The starting design is a 91-residue, three-helix minibinder that lies along a helical stretch of its target, conserved oligomeric Golgi complex subunit 2 from Yarrowia.

Target sequence: MSLPFPVQIDRDRISSGDDLLAQELTQFKTLEDLKSEFGQWIQILENEVVELINKEYQQFVALGNSVSGGNDRVQEIKHRLVLFQRQVEQVKQEVDATAERTAQVLTSQNQLLEERQRAMELILYIRAFQEVELRVGQVGGADSSDPEEVMDLSNQLIKLHETRNAHPEAAVMKSSASRLTTLCGLVITALCDSAKTNPEEGLDLLRQVHVLRRLKM

Starting binder: SLLRRLAKRRFKLRKNMRKALKNAKEAINNGDDPETIESAFDDAGKAYYRYFKFLRFAERLLRRLIGEPTPSPEMKKLKKIIKKFEKFLKN

Predicted starting complex, target first:
Amino acid sequence: MSLPFPVQIDRDRISSGDDLLAQELTQFKTLEDLKSEFGQWIQILENEVVELINKEYQQFVALGNSVSGGNDRVQEIKHRLVLFQRQVEQVKQEVDATAERTAQVLTSQNQLLEERQRAMELILYIRAFQEVELRVGQVGGADSSDPEEVMDLSNQLIKLHETRNAHPEAAVMKSSASRLTTLCGLVITALCDSAKTNPEEGLDLLRQVHVLRRLKM
Amino acid sequence: SLLRRLAKRRFKLRKNMRKALKNAKEAINNGDDPETIESAFDDAGKAYYRYFKFLRFAERLLRRLIGEPTPSPEMKKLKKIIKKFEKFLKN
């Protein structure tokens, strides 16, 4: 029996498909013919089982043996990964602790720098206050008030009040408050006296009187 | 027809079994993570189990229809293999 076509056909597909097509084409066969066709199919299934046991199942078993050896490697890798994760967490905790300690040191350093700057501002205030006291005493002893000198004193008093308003809780501000008020009164008096004797600058001098009176309130 | 349905199901189950084995081999060869490899191997086990159960069922059915219910020695071996797969799939 010769075939008219080239044969490039999967033997399993031809066996199952062609046998079934032959059964369909012979559907008018007797019961004995049907039993024969079922017997042929039983033989196909038994041959498949033999092939599966000897080939396909052995491939699965071999893969299972590879996975079991691979599972042991996987458990070792998982253990090593857990140890590495613990090391990374330990380093992270050390970095976080160092960062917190550094932040605390920087906060303390900034507080010290702020205290030093505040102390310097208060020292400058004390020096400026003492200079104004001396200059006010000198103005009080003079026959005529220089309007430029009295104006400069008034400007220095304004600066002293600005420093006082920036640091109202400082002890030196509290201890000098009465004296500062007294100096403002003396300079206001000198400004008024200078405005009477210097009409060209009188308006500017009286403007400073108004500014200083507002600061006393 | 019965034989046509059996042939269609045989083809599908055999294809699925071979694909699942190929996928499991590829997961191992590619160095996929252990969870992917284990899942692929479990899928292969399920596909083998379904195909082996089908083969046993189909032969038992056909033998009953022709009045020859005594299983072959190869089907006794297959029964043992099916039990091994049932144990495997319980894990």

All three binder helices touch the target, covering a hydrophobic strip from target Phe38 to Val67, while binder arginines pair with nearby glutamates. Every structure and binding effect described here is computed, not measured.

Problem: Each mutant is built on the best binder so far, the incumbent, and compared with it. What does swapping Tyr48 to Phe in binder helix 2 do?

Solution: Predicted binding is improved, and this mutant becomes the incumbent. Losing the hydroxyl removes a hydrogen bond to the target's Glu56 backbone, but the ring still touches target Glu56 and Phe60 and adds Tyr57. This aromatic patch probably prefers a nonpolar ring.

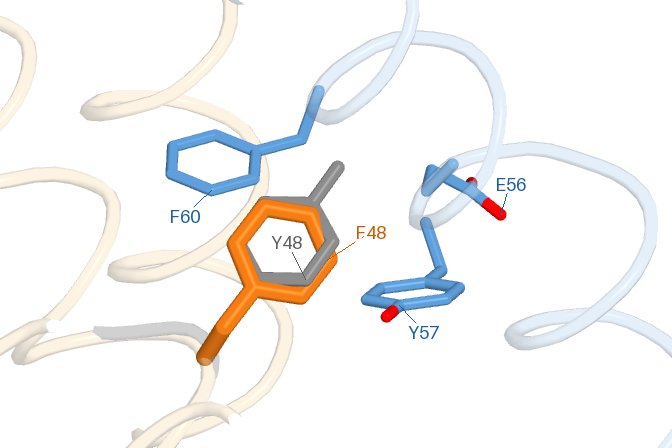
Tyr48 to Phe, with the old side chain gray, the new one orange, and target Glu56, Tyr57 and Phe60 blue. Dashes in these pictures mark polar contacts in a single prediction; the text follows the consensus of the predictions, so the two can differ.

Problem: What about Lys25 to Glu in helix 1, with Glu68 to Asp in a loop?

Solution: The pair reduces predicted binding. Binder residue 25 keeps target Leu63 but loses its hydrogen bond to Gln59. That is the likelier cause, since neither side chain at 68 has a lasting target contact.

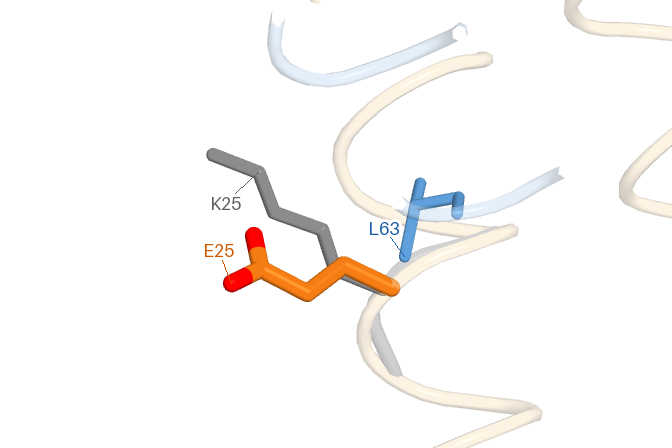
Lys25 to Glu, beside target Leu63.

Problem: How do Leu65 to Glu in helix 2 and Lys84 to Phe in helix 3 fare?

Solution: Predicted binding is reduced. The pose shifts, and binder Phe84 meets the target's own Phe84. Binder Glu65 sets a charge against target Phe38, plausibly a poorer partner for that ring than leucine.

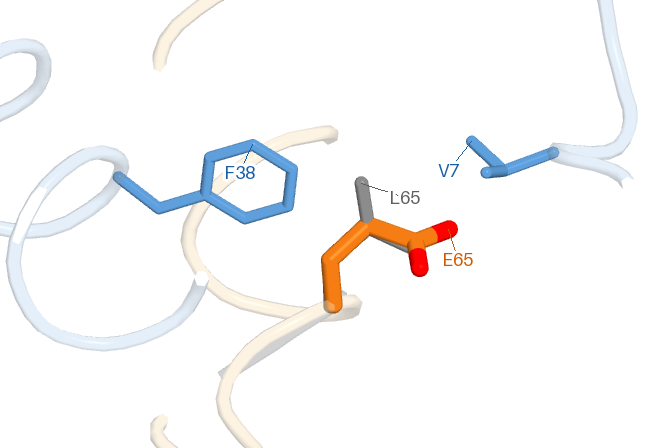
Leu65 to Glu, with target Val7 and Phe38.

Problem: What follows from Ser1 to Trp at the amino terminus and Met75 to Phe in helix 3?

Solution: Predicted binding is greatly reduced. Binder Ser1 only grazes target Pro4, whereas Met75 rests against target Glu46 and Val49. A rigid ring may fit poorly there, but the mutant cannot be placed reliably, so its contacts are unknown.

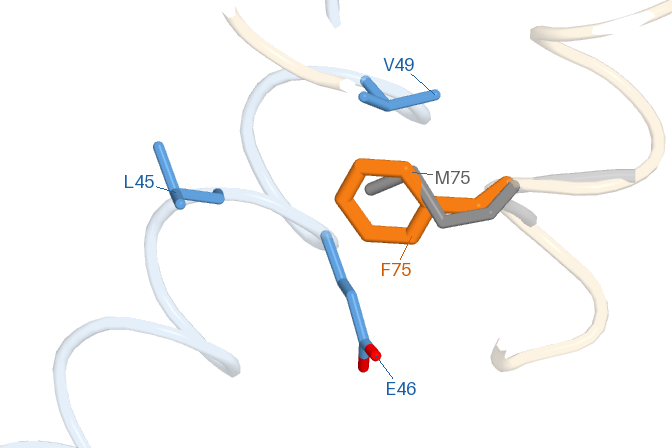
Met75 to Phe, overlaid on the earlier pose beside target Leu45, Glu46 and Val49.

Problem: What happens with Leu2 to Gly, at the start of helix 1?

Solution: This swap sharply reduces predicted binding. The leucine's contact with target Phe38 disappears and the binder moves. Glycine probably costs both hydrophobic cover and helix stability.

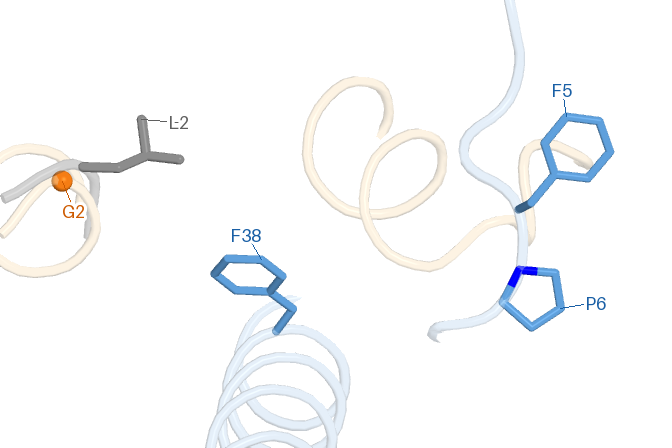
Leu2 to Gly, near target Phe5, Pro6 and Phe38.

Problem: What about Leu6 to Ile in helix 1, with Glu38 to Lys and Phe48 to Leu in helix 2?

Solution: Predicted binding is essentially unchanged, so the incumbent stays. Binder Ile6 sits more firmly on target Trp41, while Leu48 keeps target Glu56 and Phe60 but loses Tyr57. Binder residue 38 stays off the interface. Gains and losses may cancel.

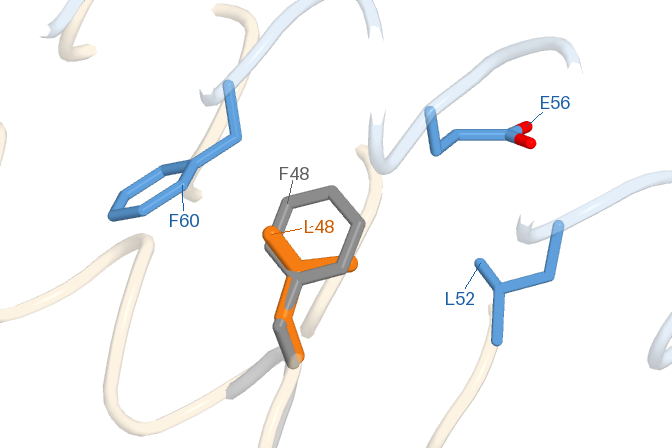
Phe48 to Leu, beside target Leu52, Glu56 and Phe60.

Problem: How do Leu3 to Ala in helix 1 and Leu78 to Trp in helix 3 fare?

Solution: Predicted binding is much reduced. In a shifted pose, binder Trp78 reaches beyond target Val49 to Val50, Ile53 and Val91, while binder Ala3 keeps target Trp41 but releases Phe38. Either the lost packing or the added bulk could be responsible.

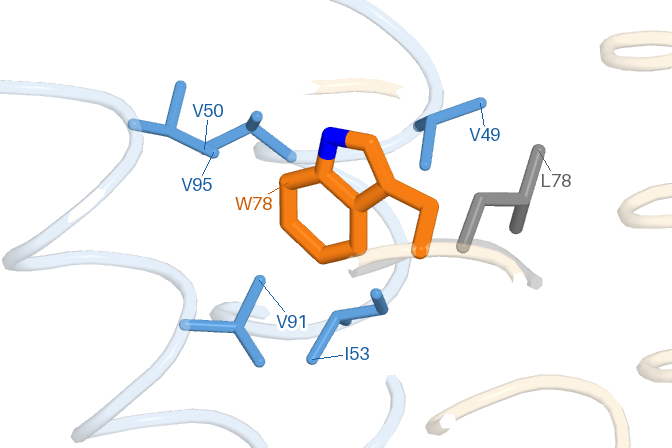
Leu78 to Trp, among target Val49, Val50, Ile53, Val91 and Val95.

Problem: What comes of Ile28 to Val in helix 1 and Phe41 to Tyr in helix 2?

Solution: Predicted binding improves, and both swaps carry forward. Binder Val28 still touches target Leu63. Binder Tyr41 preserves the ring's contacts with target Phe60, Leu63 and Gly64 and adds a hydrogen bond to the Phe60 backbone. That bond may help, though neither swap is tested alone.

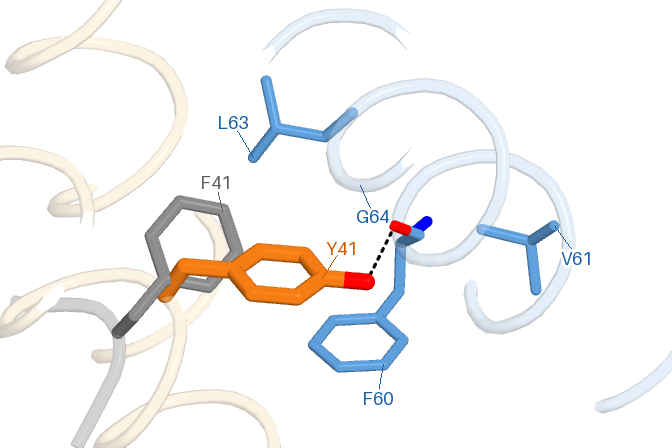
Phe41 to Tyr, beside target Phe60, Val61, Leu63 and Gly64.

Problem: What about Val28 to Ile in helix 1, with Glu59 to Ser in helix 2?

Solution: Predicted binding stays about level, and neither swap is kept. Binder Ser59 replaces a like-charge encounter with target Glu46 with a hydrogen bond, while binder residue 28 stays on target Leu63. The contacts do not explain why this brings no gain.

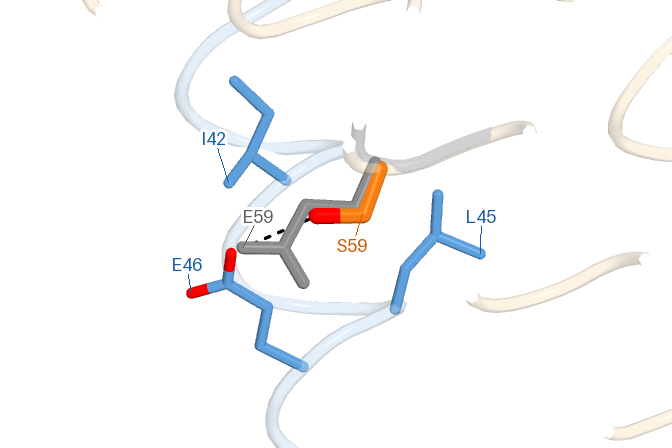
Glu59 to Ser, near target Ile42, Leu45 and Glu46.

Problem: What do Lys53 to Arg, Glu59 to Ser and Arg60 to Glu, all in helix 2, do together?

Solution: They improve predicted binding, and all three join the incumbent. The pose shifts, and two previously unengaged binder positions meet a further helical stretch of the target. Arg53 touches target Phe84, and Glu60 touches target Val88 and forms a salt bridge with Lys92. Binder Ser59 removes one negative charge beside target Glu46, although Glu60 brings another. The broader interface may explain the gain, which belongs to the swaps jointly.

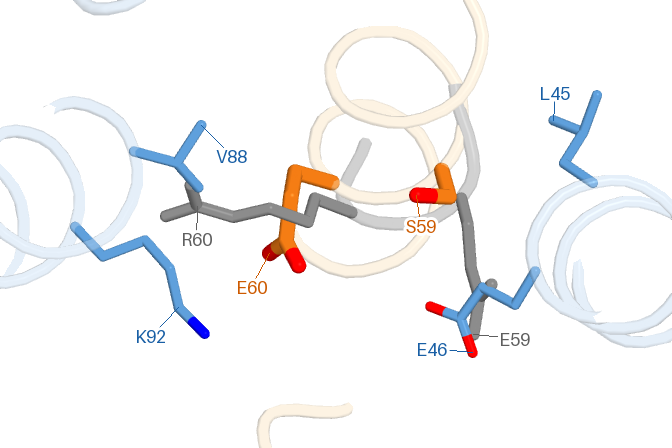
Glu59 to Ser and Arg60 to Glu, with target Leu45, Glu46, Val88 and Lys92.

Problem: How does Arg14 to Asn in helix 1 fare with Arg56 to Ser and Leu62 to Val in helix 2?

Solution: Predicted binding drops steeply. The pose changes, with binder Asn14 hydrogen bonding to target Glu48 and binder Val62 retaining the leucine's partners. Ser56 loses the arginine's packing against target Val49 and Phe84 and its hydrogen bond to Gln85, a likely contributor.

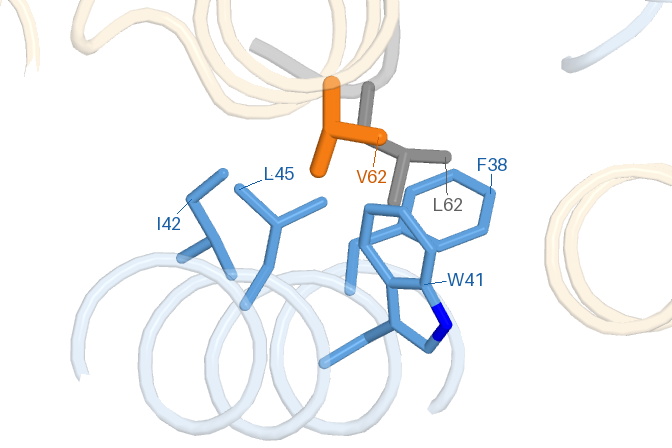
Leu62 to Val, among target Phe38, Trp41, Ile42 and Leu45.

Problem: What about Tyr51 to Leu and Arg56 to Tyr, both in helix 2?

Solution: The result is reduced predicted binding. The binder shifts, Leu51 keeps target Leu52 but lacks the hydrogen bond to Glu48, and binder Tyr56 finds no stable partner. Both losses may matter.

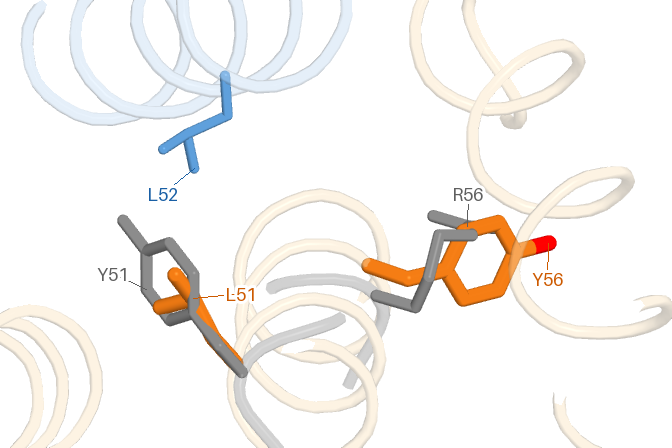
Arg56 to Tyr and Tyr51 to Leu, with target Leu52.

Problem: What follows from Lys25 to Thr, Ile66 to Asp and Ile81 to Met, one in each helix?

Solution: Predicted binding is greatly reduced. In an altered pose, binder Met81 adds target Tyr57, but Thr25 loses the hydrogen bond to target Gln59. Binder Asp66 gives up target Lys35 and Ile42 and leaves a charge against Phe38, probably an unfavorable exchange.

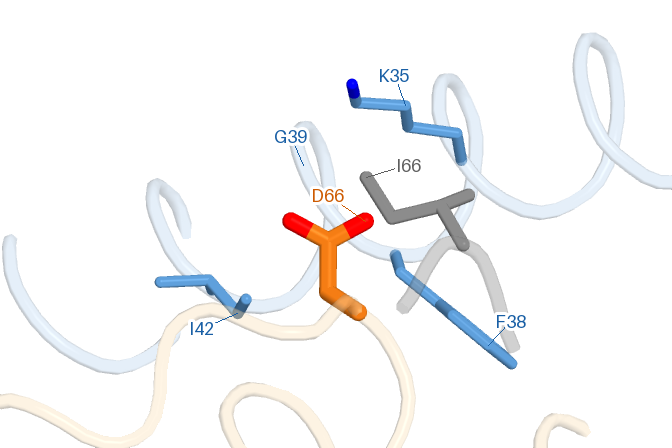
Ile66 to Asp, near target Lys35, Phe38, Gly39 and Ile42.

Problem: What do Phe48 to Tyr, Arg56 to Tyr and Glu60 to Arg do in helix 2?

Solution: Together they reduce predicted binding. The pose moves and binder Tyr48 regains its bond to the target's Glu56 backbone. All three positions let go of the target's further stretch, including Ile77, Phe84 and Lys92, which probably outweighs that bond.

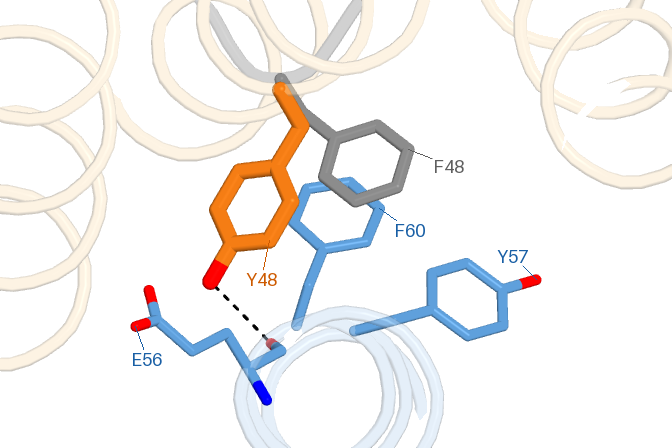
Phe48 to Tyr, beside target Glu56, Tyr57 and Phe60.

Problem: How do Arg56 to Leu and Ser59 to Arg in helix 2 fare with Leu78 to Tyr in helix 3?

Solution: Predicted binding falls far below the incumbent's. Binder Arg59 gains a salt bridge to target Glu46, but Leu56 merely brushes target Val49, and Tyr78 moves from that valine to target Val88 and Val91 as the pose shifts. The new charge pair apparently cannot offset the rearrangement.

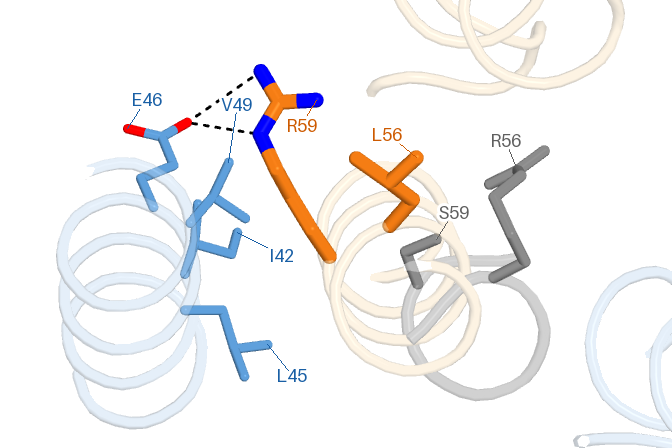
Ser59 to Arg and Arg56 to Leu, with target Ile42, Leu45, Glu46 and Val49.

Problem: What comes of Phe52 to Tyr, Glu60 to Lys and Leu65 to Phe, all in helix 2?

Solution: Predicted binding is sharply reduced. Binder Tyr52 trades target Leu81 and Phe84 for Ile53, binder Lys60 loses the salt bridge to target Lys92, and binder Phe65 loses target Leu20. Weaker contact with the further stretch is again a plausible cause.

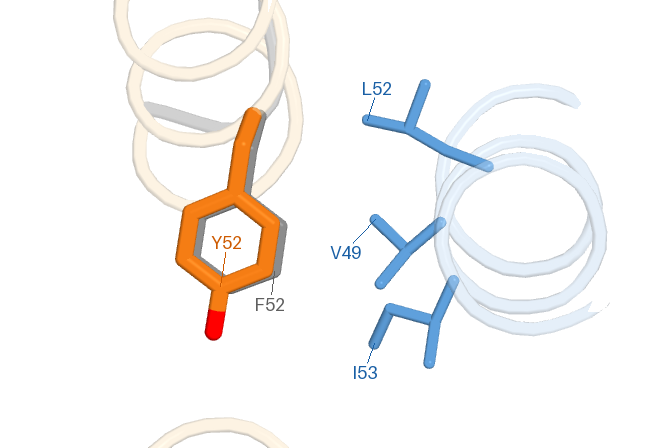
Phe52 to Tyr, beside target Val49, Leu52 and Ile53.

The best design overall carries Ile28 to Val, Phe41 to Tyr, Tyr48 to Phe, Lys53 to Arg, Glu59 to Ser and Arg60 to Glu. Its predicted binding is greatly improved over the start, and its interface is modelled with confidence.

Final binder: SLLRRLAKRRFKLRKNMRKALKNAKEAVNNGDDPETIESAYDDAGKAFYRYFRFLRFASELLRRLIGEPTPSPEMKKLKKIIKKFEKFLKN

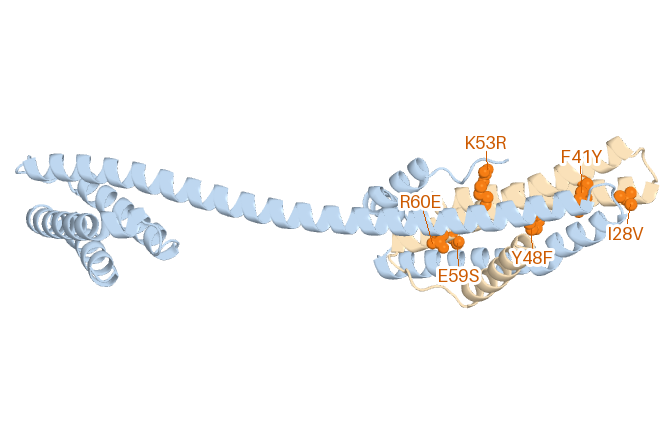
The whole final complex, with the target pale blue, the binder pale orange and the side chains that differ from the start as orange spheres.

The predictions favor a binder that covers the target's Phe38 region with aliphatic side chains at binder positions 3, 62, 65 and 66. They also favor keeping binder Leu2, which ends up against target Glu24. In the middle, they favor phenylalanines at binder positions 48 and 52, both spanning target Leu52 and Leu81.

Around this core, the favored polar residues have specific partners: binder Lys25 with target Gln59, Tyr41 with the target backbone, Tyr51 with target Glu48, Arg56 with target Gln85, and Glu60 with target Lys92. The predictions discourage acids against target Phe38, glycine at binder position 2, bulky rings at 75 or 78, and replacing Arg56. Only the swaps Tyr48 to Phe and Leu2 to Gly are tested singly, so the other preferences are inferred from combinations.